# Side-chain substitutions in a minibinder against lymphocyte antigen 96

The starting design is a 65-residue minibinder whose two helices lie against lymphocyte antigen 96 (MD-2) from Elopomorpha. Every structure and outcome described here is computed by prediction, and no binding has been measured.

Target sequence: MLCALSVLLLSFTSGFGERRLACSSETGELWYTCNGSGLYYLTFNMEPCLKNKAKGFTLNFTVIPMKKLENINLKIDMWHENQMVRNFLGSYFLGSFCKDKETPDSQVCELIKGESLTDSHYFTTKLYILPKGRYNLTVALSDGTGHEIYSCECTGTIK

Starting binder: SEAKREFEERVKRQIEEKREEARRYVEEARRDGSVSPEFVALLEAIFSVIFEILDDLLALIMRLL

Modelled complex:
Amino acid sequence: MLCALSVLLLSFTSGFGERRLACSSETGELWYTCNGSGLYYLTFNMEPCLKNKAKGFTLNFTVIPMKKLENINLKIDMWHENQMVRNFLGSYFLGSFCKDKETPDSQVCELIKGESLTDSHYFTTKLYILPKGRYNLTVALSDGTGHEIYSCECTGTIK
Amino acid sequence: SEAKREFEERVKRQIEEKREEARRYVEEARRDGSVSPEFVALLEAIFSVIFEILDDLLALIMRLL
């Protein structure tokens, strides 16, 4: 009994990420899985859900840091797949933010361990020219020494 | 602040470098001749959307900073 419970708990704490649904509709579907020790919690959803005829979309999110975010770098990798070809769309770096005293009034940089930020943002991106298919996105956060502290793998399908 | 401006300028330069890289990639594909014109046009469309998203993402980050 006790050994079986310990194994189960270790499975949950050994970096096993829970797959989450950001949105699902007749126009698209978006899933993500996150892992790491830099954020306690990150959830998001997208409205409308990958609708390529829409003029834009809203991203709603909640973030809870495991520790104060300092000297964070963001890396985004993107791919597109159709039935026959996987295309690498690039790797994008957004450099160091949340540096000392350089961001004194920032909402996300002033969060302490366990404090949540919930917000939303409207993207005016025109998705109507995007081909149907599967898009993969990897978002990774690293600290000032280059060590990855959190990452999410996102898979979206435009129907 | 000065730090936020420097961050924004640095990220804008990185985005522009990637934008130019994407333009060169598309141009090379167009000149190759073994890649269909339809596929080249599709790549241009995809890259256009990507860079609009990156611009909006930077705006979001600057708002949160």

The first helix runs along the target's Ser91 to Phe97 and reaches its Thr103. The second presents hydrophobic side chains to target residues including Met78, Leu89, Tyr92, Phe123 and Pro131, and the binder's C-terminus forms hydrogen bonds with the target's Ser106 and Gln107. Each candidate carries substitutions in the binder and is compared with the baseline, the best design up to that point.

## Leucine 54 to tyrosine, aspartate 56 to glutamate, leucine 60 to lysine

On the second helix, Leu54 rests against the target's Tyr92, and Leu60 against its Phe61 and His121. Asp56 contacts target Phe123 and hydrogen-bonds to Thr124 and Thr125. The predicted effect of this candidate is to reduce binding. It cannot be placed reliably, though a charge among aromatic rings and a lengthened hydrogen-bonding side chain are both plausible liabilities.

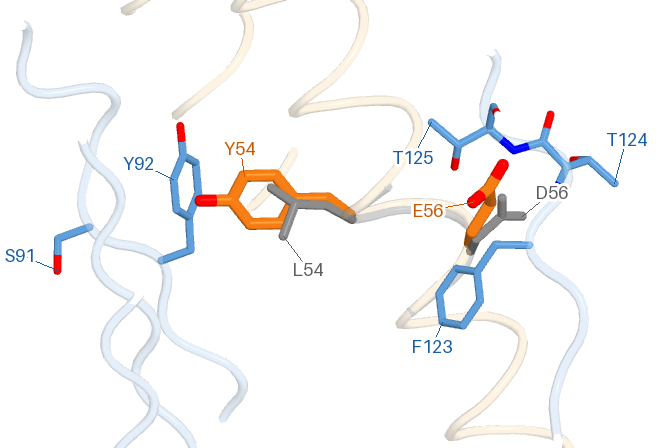
Aspartate 56 to glutamate and leucine 54 to tyrosine, overlaid on the earlier pose near target Tyr92, Phe123 and Thr125, with old side chains gray, new ones orange and target residues blue. Dashes in these pictures mark polar contacts in a single prediction; the discussion ignores those that don't recur across predictions.

## Lysine 18 to phenylalanine, phenylalanine 39 to tyrosine, arginine 63 to aspartate

Lys18 bonds to the target's Ser91 backbone and leans on its Tyr92, while Phe39 grazes target Asn87. Arg63 forms a salt bridge with target Asp119 and bonds to the Ser120 backbone. Predicted affinity is compromised, and the baseline stands. No dependable pose emerges, but an aspartate at 63 might repel the target's Asp119.

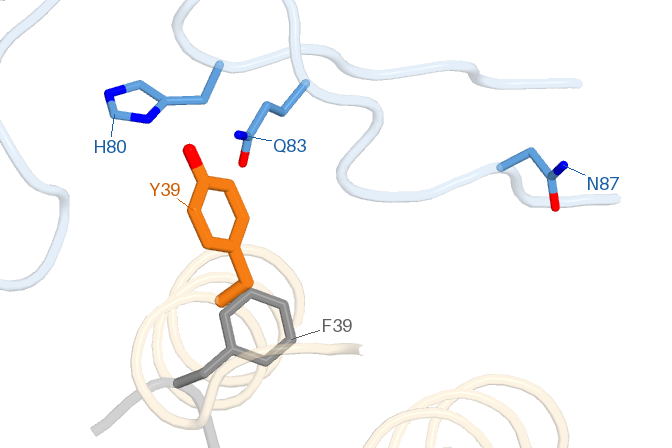
Phenylalanine 39 to tyrosine, beside target His80, Gln83 and Asn87.

## Phenylalanine 39 to methionine, leucine 64 to proline

Phe39 lies at the fringe, by target Asn87. Leu64 contacts target Phe61 and bonds through its backbone to Ser106 and Gln107. The candidate's affinity is estimated to be close to that of the baseline, which is retained. In a shifted pose, Met39 meets target Gln83, and Pro64 only brushes Asp105 and Ser106. The terminal hydrogen bonds may be dispensable, or new contacts elsewhere may offset their loss.

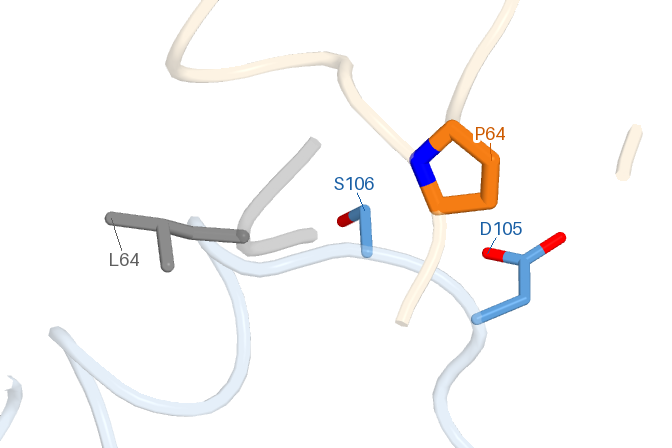
Leucine 64 to proline near target Asp105 and Ser106, with the old binder overlaid on the new pose.

## Leucine 60 to isoleucine, arginine 63 to leucine

Leu60 sits against target Phe61 and His121, a helical turn from the salt bridge between Arg63 and target Asp119. Binding is predicted to weaken, so neither substitution is kept. Without a trustworthy pose the cause is uncertain, although isoleucine branches closer to the backbone than leucine and may fit less well.

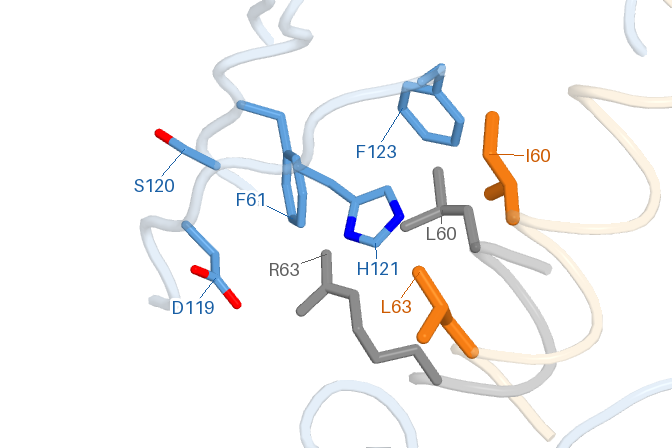
Leucine 60 to isoleucine and arginine 63 to leucine, near target Phe61, Asp119 and His121.

## Valine 49 to methionine, glutamate 52 to leucine, isoleucine 53 to histidine

Val49 contacts the target's Ile129 and Leu130, Glu52 skims its Thr125 and Lys126, and Ile53 rests on its Thr125. The candidate falls into a lower predicted affinity class and is set aside. Its placement is unresolved; histidine may be too polar for position 53, and leucine removes a negative charge near the target's lysine.

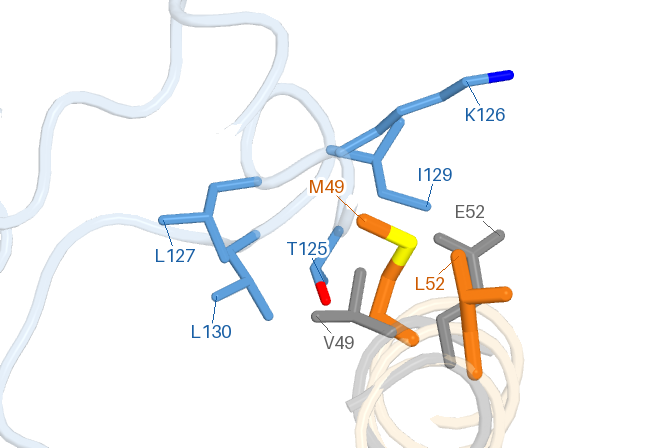
Valine 49 to methionine and glutamate 52 to leucine, overlaid on the earlier pose near target Lys126, Ile129 and Leu130.

## Arginine 10 to methionine, leucine 42 to lysine, leucine 60 to glutamate

Arg10 bonds to the target's Ser96 backbone, Leu42 covers its Pro131, and Leu60 meets its Phe61 and His121. Estimated affinity is lower than that of the baseline, and no convincing pose is found. A lost hydrogen-bond donor at 10 or a partly buried charge at 60 could contribute.

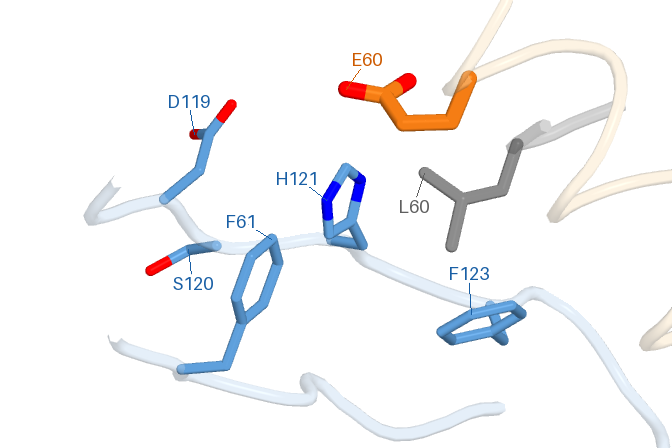
Leucine 60 to glutamate, near target Phe61, Asp119, His121 and Phe123.

## Lysine 4 to phenylalanine, leucine 57 to tyrosine

Lys4 lies against target Thr103, and Leu57 lightly touches target Ile76 and Phe123. Together the substitutions reduce predicted binding and are not adopted. There is no reliable pose to explain why, though the space around 57 may not accommodate a bulky ring with a hydroxyl.

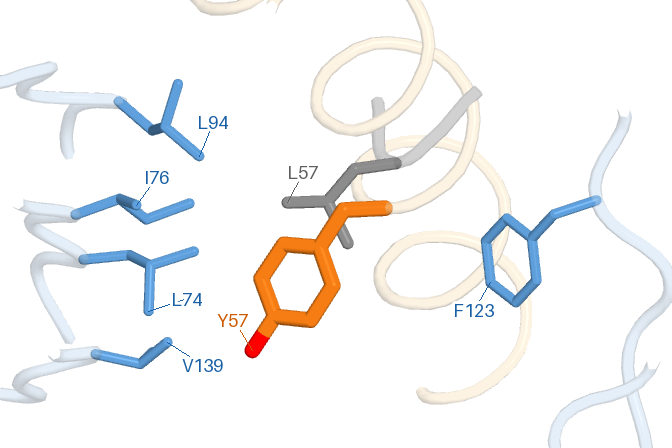
Leucine 57 to tyrosine, among target Leu74, Ile76, Leu94 and Phe123.

## Alanine 3 to isoleucine, isoleucine 53 to phenylalanine

Ala3 has no consistent partner, and Ile53 contacts target Thr125. Predicted affinity is improved, and this candidate becomes the baseline. Ile3 reaches target Asp100, Phe53 settles against target Met78 and Phe123, and the binder's Glu52 gains a salt bridge to target Lys126. The ring probably fills hydrophobic space that isoleucine leaves open, but either substitution could contribute.

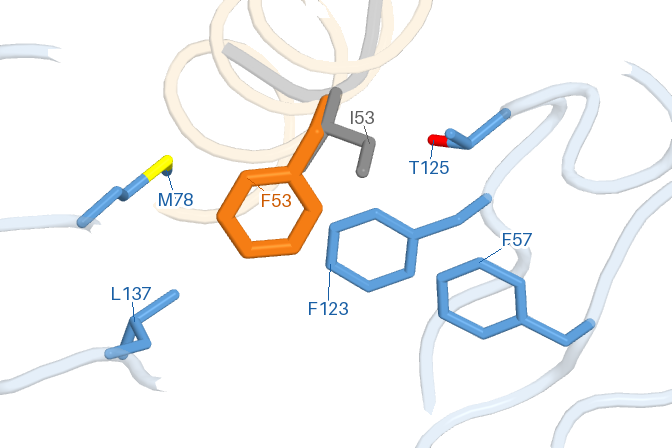
Isoleucine 53 to phenylalanine, near target Phe57, Met78, Phe123 and Thr125.

## Glutamine 14 to asparagine, leucine 54 to threonine

Gln14 grazes target Phe93, while Leu54 presses on target Tyr92. Affinity is estimated to fall below that of the baseline, which remains in place. Asn14 keeps the faint contact, but Thr54 scarcely reaches target Tyr92 and Leu94. A smaller, more polar side chain likely covers this hydrophobic surface poorly.

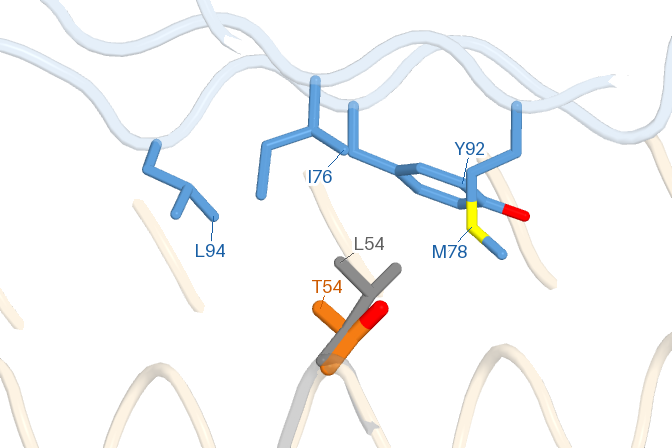
Leucine 54 to threonine, near target Ile76, Met78, Tyr92 and Leu94.

## Phenylalanine 7 to tyrosine, leucine 54 to lysine

Phe7 lies along the target's Gly95 to Phe97, and Leu54 on its Tyr92. The modelled effect is a large reduction in binding, and the pair is dropped. The pose moves, taking Tyr7 to target Thr103 and Pro104, while Lys54 bonds to the target's Phe93 backbone and contacts its Leu94. The binder's Ile50 leaves target Met78 and Leu89, and Glu52 loses its salt bridge. The new hydrogen bond seems poor compensation for disrupted hydrophobic packing.

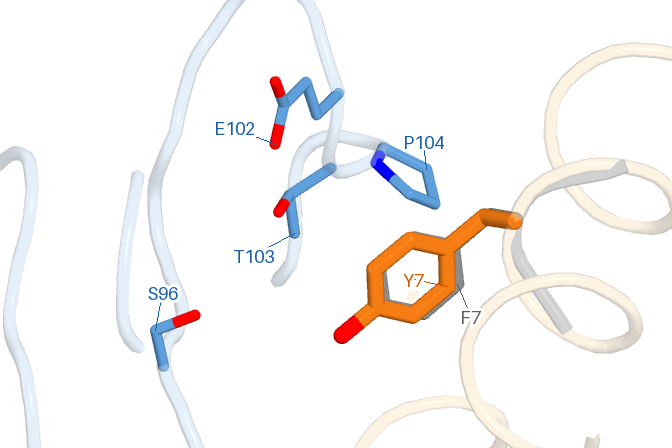
Phenylalanine 7 to tyrosine near target Ser96, Thr103 and Pro104, with the old binder overlaid on the new pose.

## Glutamine 14 to leucine, leucine 60 to asparagine

Gln14 is in marginal contact with target Phe93, and Leu60 adjoins target Phe61 and His121. Predicted affinity is severely compromised, so the baseline is unchanged. No pose is well defined. Asparagine may be too short and polar for the aromatic site at 60, although Leu14 could share responsibility.

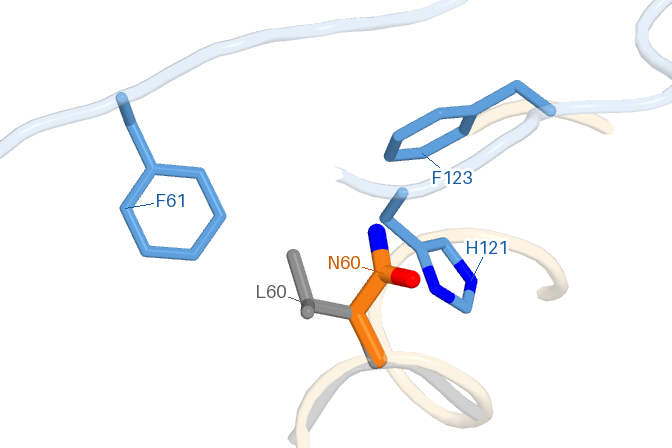
Leucine 60 to asparagine, overlaid on the earlier pose near target Phe61, His121 and Phe123.

## Leucine 42 to glutamate, leucine 65 to alanine

Leu42 covers target Pro131, and the terminal Leu65 contacts target Phe97 and bonds through its backbone to Ser106. Estimated affinity is higher than that of the baseline, and both substitutions are carried forward. Glu42 and Ala65 retain these partners as the pose adjusts. The binder's Ile46 leaves target Leu89 for Pro131 and Tyr135, and its Ile50 loses target Leu89 and Tyr92. These contacts do not clearly explain the gain, but neither substituted position appears to need leucine.

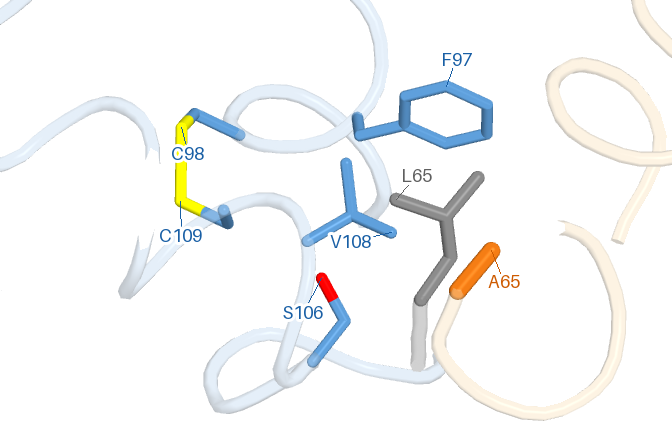
Leucine 65 to alanine, near target Phe97, Ser106 and Val108.

## Isoleucine 46 to methionine, leucine 60 to methionine

Ile46 now contacts target His80, Pro131 and Tyr135, while Leu60 still faces target Phe61 and His121. The pair is predicted to improve binding and forms the new baseline. With another shift in pose, Met46 adds target Leu89 to its partners, and Met60 exchanges target Phe61 for Phe123. The binder's Ile3 moves onto target Lys101 to Thr103. Flexible, unbranched methionine may follow these uneven surfaces better, though the two effects cannot be separated.

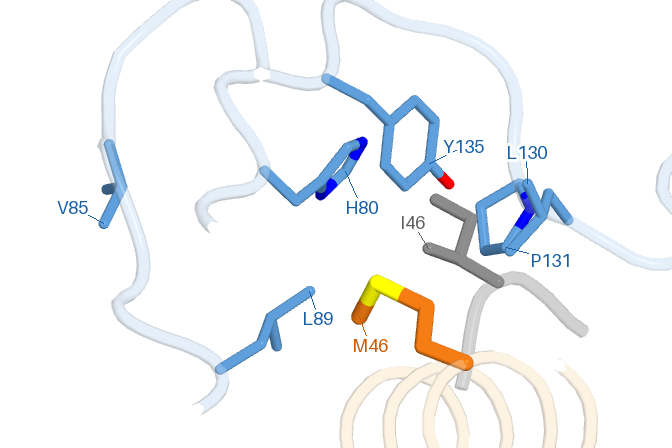
Isoleucine 46 to methionine, among target His80, Leu89, Pro131 and Tyr135.

## Phenylalanine 53 to leucine, methionine 60 to leucine

Phe53 contacts target Met78 and Phe123, and Met60 contacts target His121 and Phe123. Computed affinity is compromised, and the baseline holds. The binder repositions, with Leu53 turning to target Phe57, Thr125 and Leu127, and Leu60 returning to target Phe61 and His121. Neither now packs against the target's Phe123, which suggests that enclosing this ring is valuable.

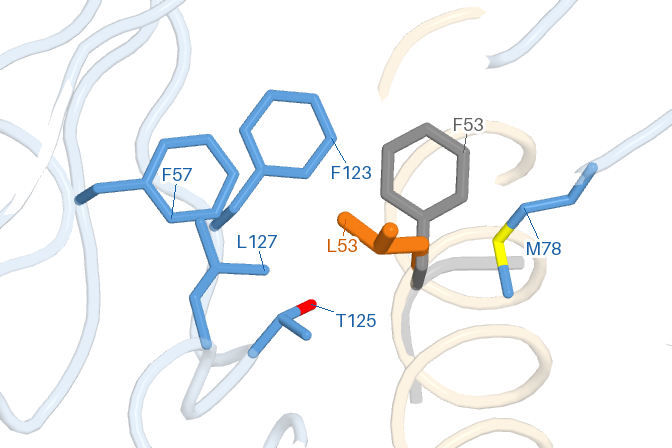
Phenylalanine 53 to leucine, near target Phe57, Met78, Phe123 and Leu127.

## Lysine 12 to arginine, methionine 46 to isoleucine

Lys12 has no stable partner, whereas Met46 spans target His80, Leu89, Pro131 and Tyr135. The candidate's affinity is estimated to be lower, and it is not retained. Arg12 also stays clear of the target. As the pose changes, Ile46 picks up target Met78 and Val85 but loses Leu89. Position 46 is the likelier cause, perhaps through side-chain shape, since isoleucine still finds partners.

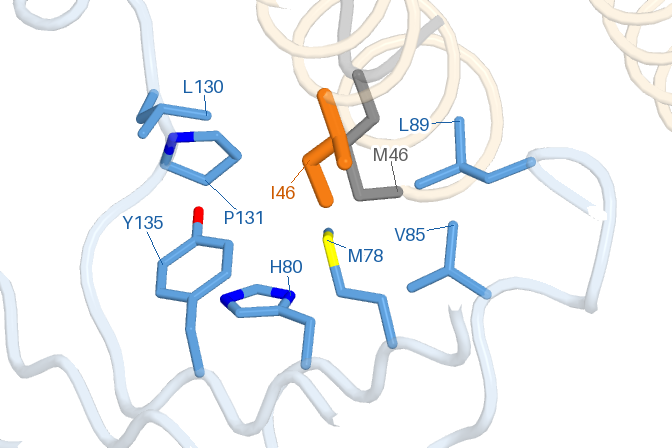
Methionine 46 to isoleucine, among target Met78, His80, Val85, Leu89 and Tyr135.

## Lysine 18 to histidine, tyrosine 25 to phenylalanine, arginine 63 to serine

Lys18 engages the target's Ser91 backbone and Tyr92, and Tyr25 has no regular contact. Arg63 pairs with target Asp119 and bonds to Ser120 and His121. Predicted binding improves, and all three substitutions are kept. His18 stacks against target Tyr92 and Phe93 and bonds to the Phe93 backbone, while the binder's Arg10 and Gln14 gain bonds to the target's Gly95 backbone. Phe25 remains uninvolved, and Ser63 just reaches target His121. Closer engagement of the first helix may outweigh the lost salt bridge, with histidine offering both a ring and the hydrogen bond that Phe18 could not.

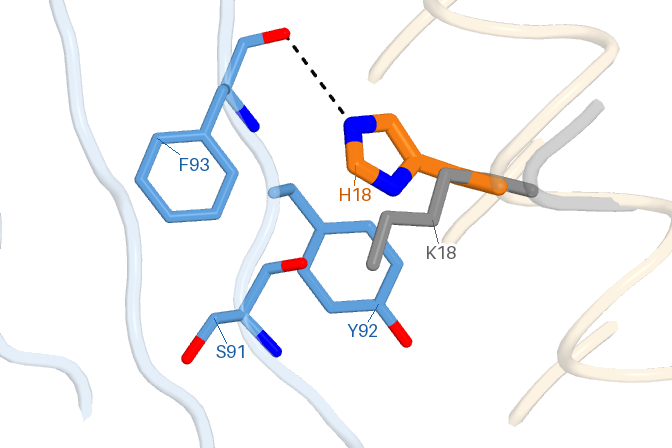
Lysine 18 to histidine, beside target Ser91, Tyr92 and Phe93.

## The resulting design

This last candidate is the best overall, with a confidently modelled interface and predicted binding far better than at the start. It carries Ile3, His18, Phe25, Glu42, Met46, Phe53, Met60, Ser63 and Ala65.

Final binder: SEIKREFEERVKRQIEEHREEARRFVEEARRDGSVSPEFVAELEAMFSVIFEFLDDLLAMIMSLA

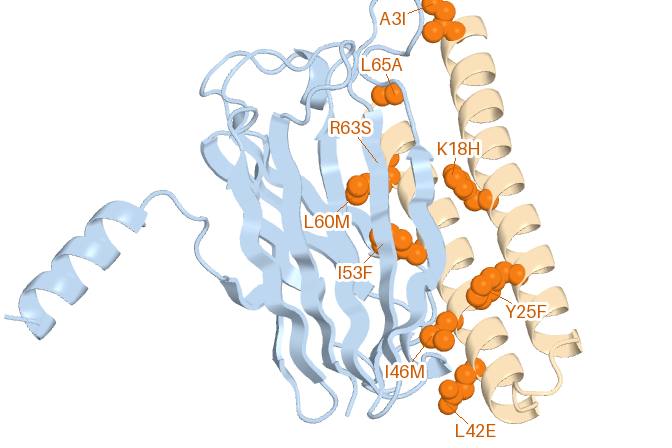
The final complex, with the target pale blue, the binder pale orange and side chains that differ from the start as orange spheres.

## What the target asks of a binder

The predictions favor a hydrophobic face on the second helix. Binder Met46 spans the target's His80, Leu89, Pro131 and Tyr135, binder Ile50, Phe51 and Leu54 cover its Tyr92, and binder Phe53 and Met60 flank its Phe123. Alongside, the binder's acidic Glu52 and Asp56 engage the target's Thr124 to Lys126.

On the first helix, the favored pattern is hydrophobic side chains at 3 and 7 against the target's Thr103 and Pro104, hydrogen-bond donors at 10 and 14 for its Gly95 backbone, and histidine at 18 beside its Tyr92 and Phe93. Position 42 accepts glutamate, and small residues suffice at 63 and 65.

The predictions chiefly argue against polar or charged side chains at 54 and 60, and against giving up phenylalanine at 53 or methionine at 46. Because every candidate combines substitutions, these preferences are inferences, firmest where several candidates agree.